Student: The target is an antitoxin from Actinomycetes, possibly a single domain of it: MSTTLPLAEVRERLSPIVTSVESTHERVVITKNGRPAAVLIAYEDLESLDETLEILADPDAAAEIRESLADPERFTIDDVRRDLETRRAGGAA

The starting minibinder is: HRRRPRISLEYLLRLAGIVIHALRRMPDEEFDEEAAEAFDEAIQAIIRLFMRRIREDPEVVEEEELLERVLERLEEAEELLAEKVRRARRR

Where do they meet?

Tutor: Binder helix 1 lies along an acidic helical stretch of the target, from E44 to I55. Helix 2 runs past target I65, S68 and the loop carrying R74 and F75, while helices 3 and 4 meet the target helix spanning I77 to R88. All structures here are modelled, so every effect on binding is a prediction rather than a measurement.

Student: In the model, does R25T in binder helix 1 tighten or loosen the complex?

Tutor: It tightens the modelled complex and becomes the baseline. Arginine touches target H25 and forms a salt bridge with target D45; threonine keeps only the H25 contact. Perhaps a short, neutral side chain fits more easily, but the contacts alone don't explain the gain.

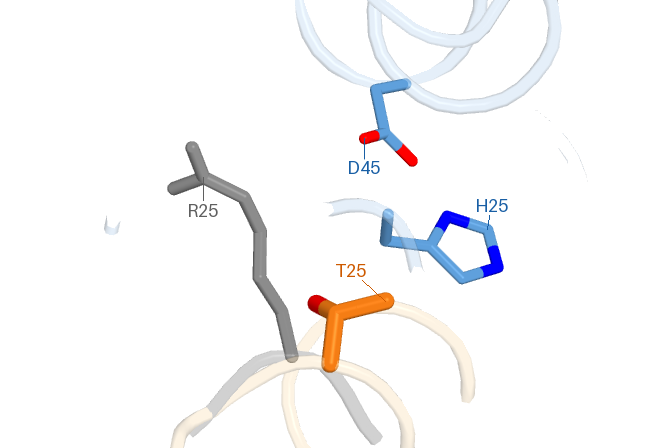
R25T near target H25 and D45, with the old side chain gray, the new one orange and target residues blue. The close-ups each come from a single predicted structure, whose polar contacts are dashed; the text goes by what most predictions agree on, which may be fewer bonds.

Student: Does R4E, in the binder's opening loop, compromise binding relative to the baseline?

Tutor: No, it is predicted to match it. Neither side chain holds a steady target contact in this comparison, which may be why reversing the charge matters little. Variants that tie are not carried forward.

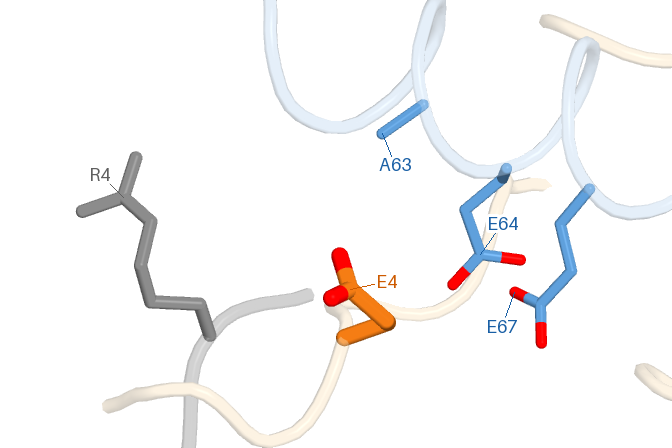
R4E near target A63, E64 and E67, with the old binder laid onto the new pose.

Student: Suppose someone swaps in H21L on helix 1. Is that an upgrade?

Tutor: No, a predicted downgrade. Histidine rests against target E44, D45 and S48 and hydrogen-bonds to D45. Leucine reaches target L49 but loses E44 and cannot make that bond, so this acidic patch seems to prefer a polar partner.

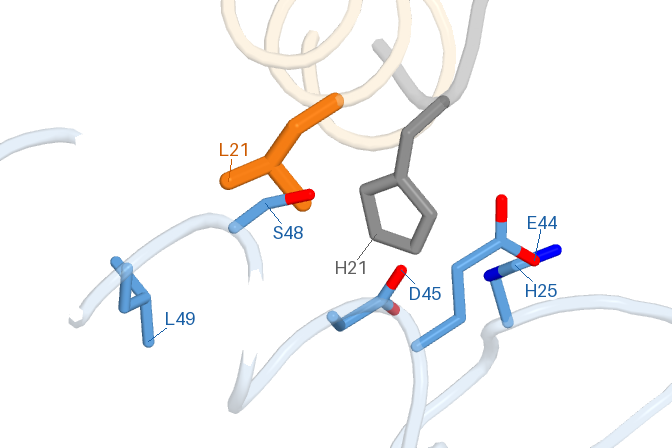
H21L among target H25, E44, D45, S48 and L49.

Student: What does R14Y, on the same helix, do to the complex?

Tutor: It loosens it in the model. Arginine forms salt bridges with target E51 and E54 and touches target I55, whereas tyrosine meets only target S48. Removing a positive charge beside two glutamates is the likely cost.

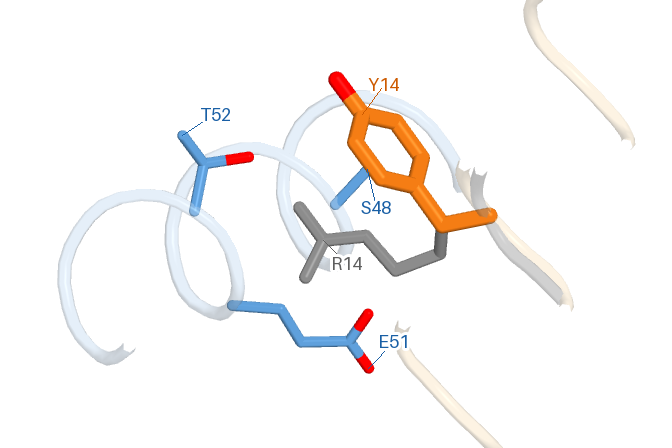
R14Y near target S48, E51 and T52, with the old binder laid onto the new pose.

Student: Does I18Y, a turn further along, compromise binding?

Tutor: Yes, according to the prediction. Isoleucine nestles against target E51 and T52, while tyrosine finds no steady contact. Binder Y11 also loses its hydrogen bond to target D58, suggesting that the bulky ring disturbs how the helix sits.

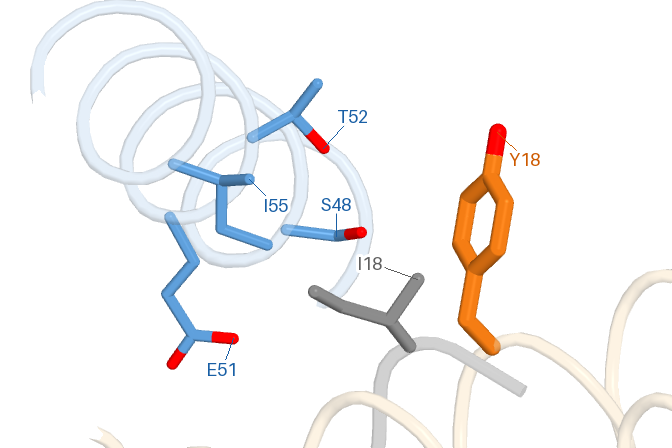
I18Y beside target S48, E51, T52 and I55.

Student: Would D40N in helix 2 be an upgrade?

Tutor: More of a wash, as modelled. Aspartate forms a salt bridge with target R74, which neutral asparagine only grazes. That bridge appears to contribute little.

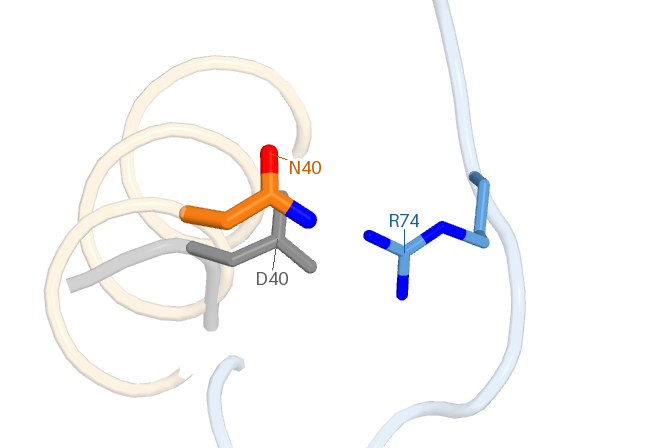
D40N beside target R74.

Student: Does E64D in binder helix 4 tighten or loosen things?

Tutor: Neither; predicted binding is about the same. Glutamate hardly reaches target R88, while the shorter aspartate forms a salt bridge with it. Exposed charge pairs compete with water, which may limit their value.

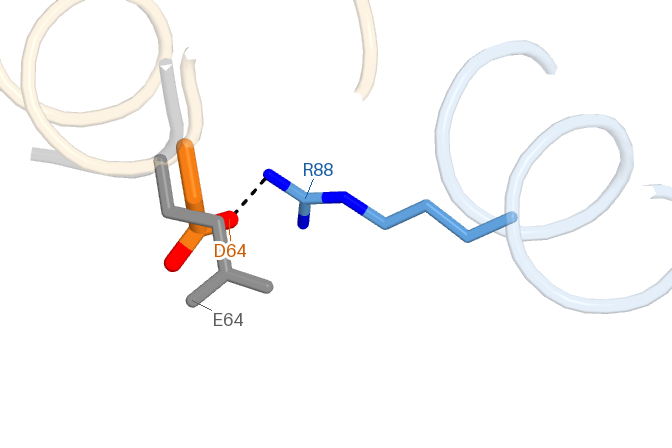
E64D beside target R88.

Student: Does R14K compromise binding?

Tutor: No, it's a predicted improvement, and the baseline becomes R25T/R14K. Lysine keeps the salt bridge to target E54 and still touches target E51, but gives up the E51 bridge and the contact with target I55. Together with the tyrosine variant, this suggests that positive charge suits the site, though the contacts don't show why lysine beats arginine.

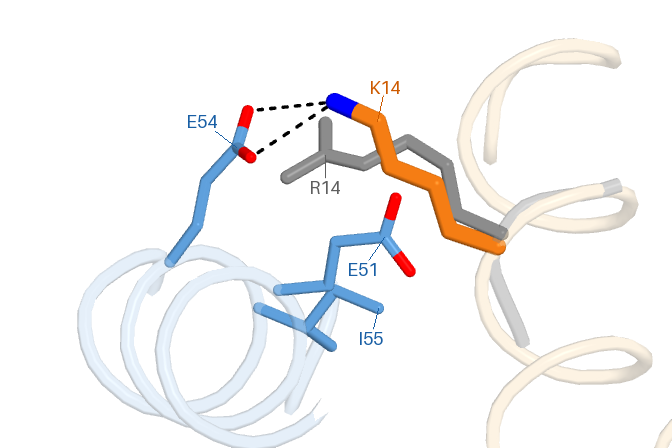
R14K facing target E51, E54 and I55.

Student: Suppose helix 3 gets V61L. Is that an upgrade?

Tutor: The model calls it a wash. Both side chains lie against target R87 and R88. Nearby binder backbone gains hydrogen bonds to R87, while binder L67 and L74 lose contacts, so the changes may cancel.

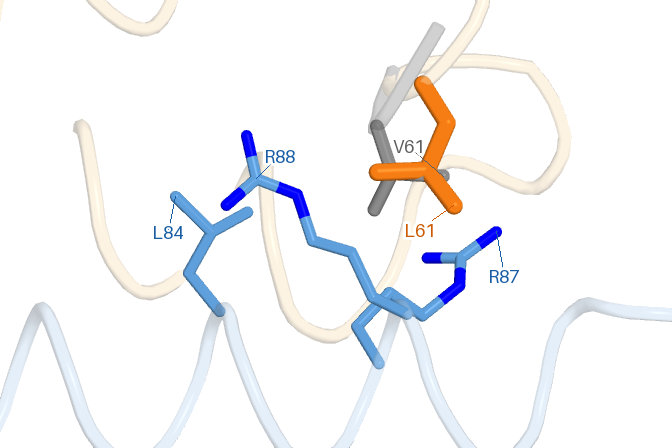
V61L near target L84, R87 and R88.

Student: Does I47L in helix 2 tighten or loosen the complex?

Tutor: Neither, in the model. Isoleucine touches target F75, and leucine adds target T76 and I77, while binder I54 loses a backbone hydrogen bond to target R87. Either hydrophobic shape seems to serve.

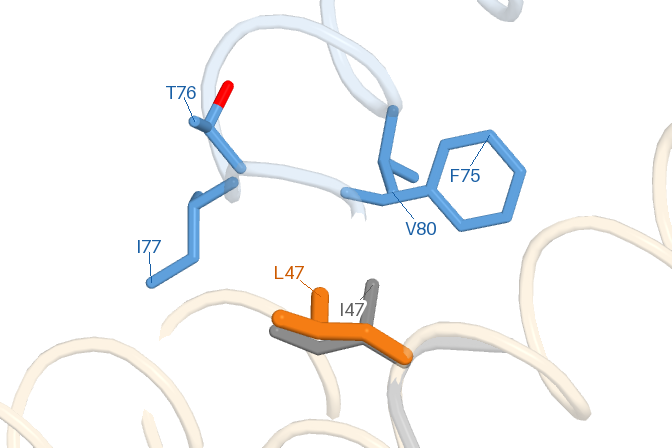
I47L among target F75, T76, I77 and V80.

Student: Is binding compromised by A45V, on the same helix?

Tutor: No, it is expected to match the baseline. Both residues sit against target S68 and L69, with a backbone hydrogen bond to S68. There appears to be room for valine, but it finds no new partner.

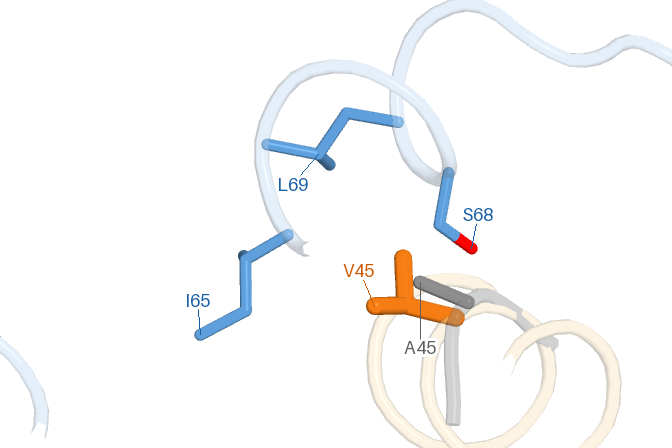
A45V beside target I65, S68 and L69.

Student: Would E75D in helix 4 be an upgrade?

Tutor: No, a computed tie. Aspartate preserves both the contact with target I77 and the salt bridge to target R81, so either length of acid appears adequate.

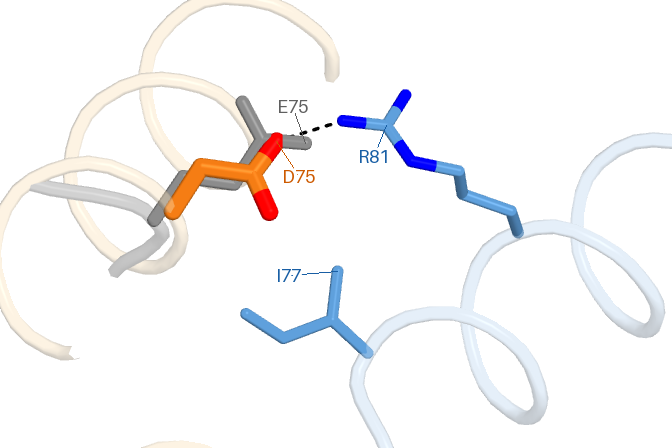
E75D beside target I77 and R81.

Student: Which way does Q44D, in helix 2, move the complex?

Tutor: It loosens the modelled complex. Glutamine lies along target R74 and hydrogen-bonds to the backbone of target F75. Aspartate gains a salt bridge with R74 but loses that bond, probably because it is shorter and lacks the amide's donor group.

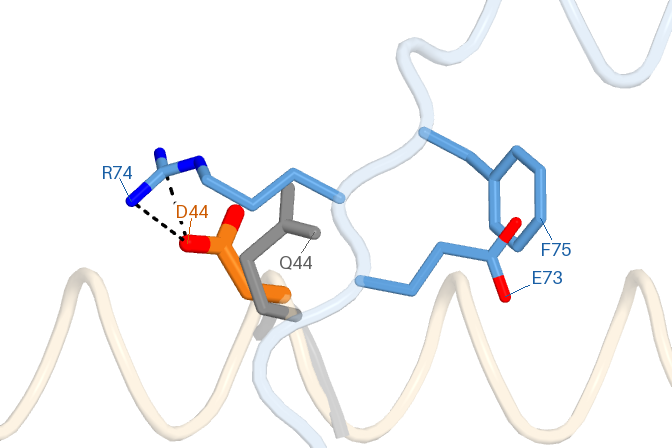
Q44D near target E73, R74 and F75.

Student: And does Q44Y compromise binding?

Tutor: Yes, it is predicted to. Tyrosine contacts target R74 and F75, but the hydrogen bond to the F75 backbone disappears. Both replacements lose this bond, which suggests that it matters, although both also cost the binder's opening loop some contacts.

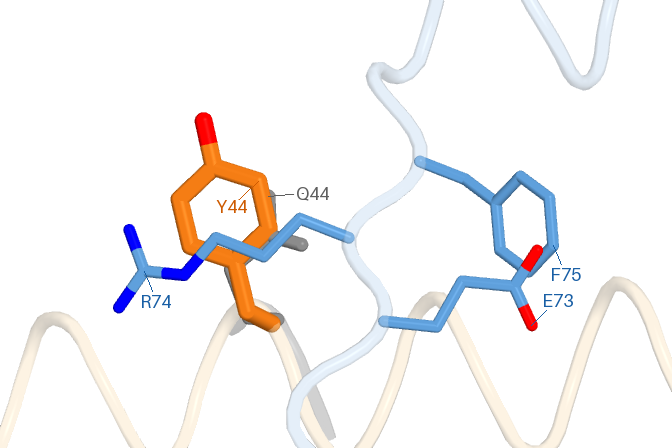
Q44Y near target E73, R74 and F75.

Student: Suppose that loop takes P5I. An upgrade?

Tutor: More of a wash in the prediction. Proline rests on target D60, while isoleucine only brushes target D60 and E64. Neighbouring contacts reshuffle, as one might expect of an adaptable loop.

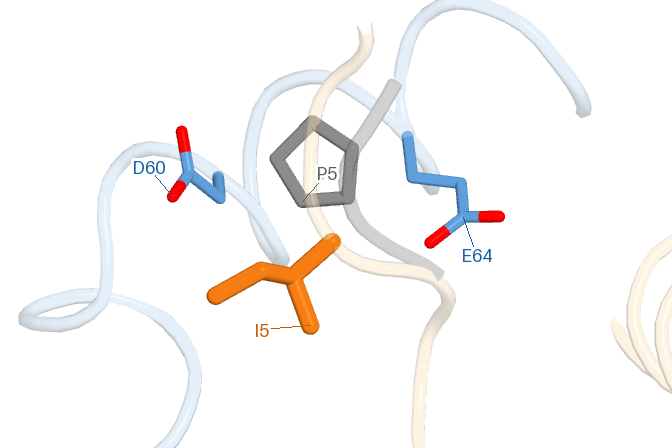
P5I near target D60 and E64.

Student: Does L49W in helix 2 tighten or loosen the complex?

Tutor: It loosens the modelled complex by a large margin. Leucine fits against target E64, I65 and S68; tryptophan leaves S68 and reaches target A61. Binder R6 and I7 lose their backbone hydrogen bonds to target E64, and I7 loses target I65. The large ring probably crowds a space shared with that loop.

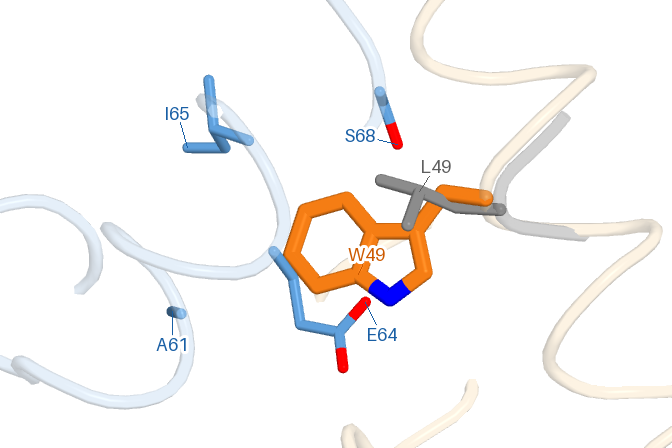
L49W among target A61, E64, I65 and S68.

Student: Does R52N, a turn along, compromise binding?

Tutor: Yes, in the model. Arginine only skims target E67, and asparagine has no steady contact, so direct contacts explain little. Positive charge may help near this acidic surface, and backbone hydrogen bonds from binder R6, I7 and I54 also vanish.

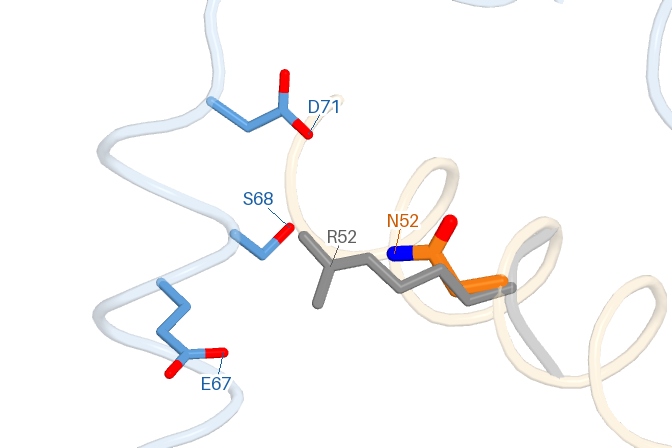
R52N near target E67, S68 and D71.

Student: Would T25R be an upgrade on this baseline?

Tutor: No, a predicted downgrade. Arginine keeps the contact with target H25 and restores the salt bridge to target D45, while binder I54 loses its side-chain contact with target R87. Threonine is thus preferred with either lysine or arginine at binder position 14, for reasons the local contacts leave unclear.

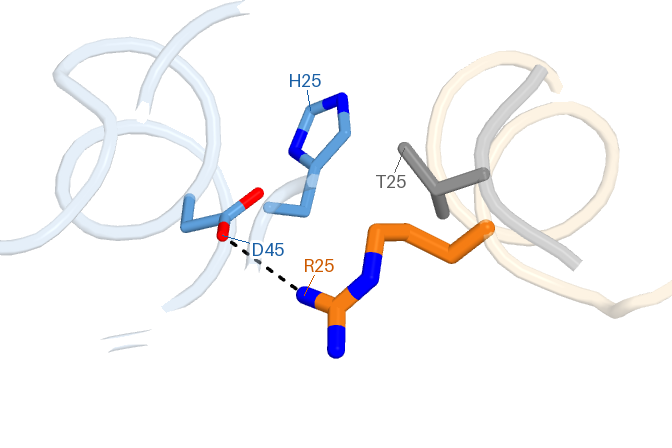
T25R near target H25 and D45.

Student: Which design comes out best overall?

Tutor: R25T/R14K, which is predicted to bind better than the start and has a confidently modelled interface: HRRRPRISLEYLLKLAGIVIHALRTMPDEEFDEEAAEAFDEAIQAIIRLFMRRIREDPEVVEEEELLERVLERLEEAEELLAEKVRRARRR

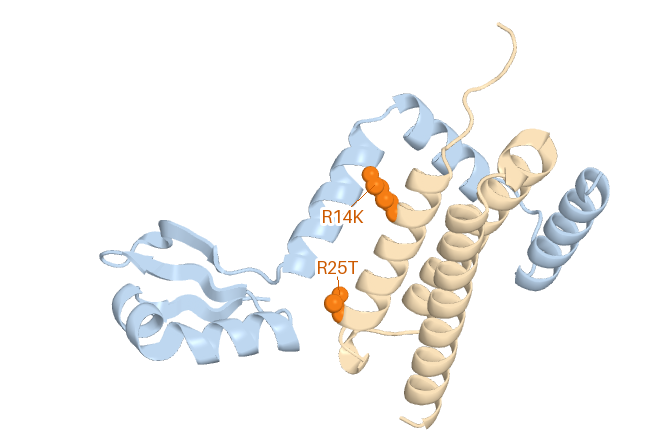
The whole final complex, with the target pale blue, the binder pale orange and the side chains that differ from the start as orange spheres.

Student: So what does this target want from a binder?

Tutor: Along binder helix 1, the predictions favor lysine at 14 facing target E51 and E54, a compact hydrophobic residue at 18, a hydrogen-bonding histidine at 21 and threonine at 25. On helix 2, they favor glutamine at 44 to reach the target F75 backbone, leucine at 49 against target I65, and arginine over asparagine at 52.

Binder Y11 and L15 cover target I55, R48 hydrogen-bonds to the target backbone at S68, D71 and E73, and F50, M51, I54, L67 and L71 cover the surface around target V80 and L84. These look important, though no variant tests them. Binder positions 4, 5, 40, 45, 47, 61, 64 and 75 tolerate the substitutions tried.

The predictions argue against aromatic rings at binder positions 14, 18, 44 and especially 49, against giving up the hydrogen bonds at 21 and 44, and against assuming that an extra salt bridge means tighter binding.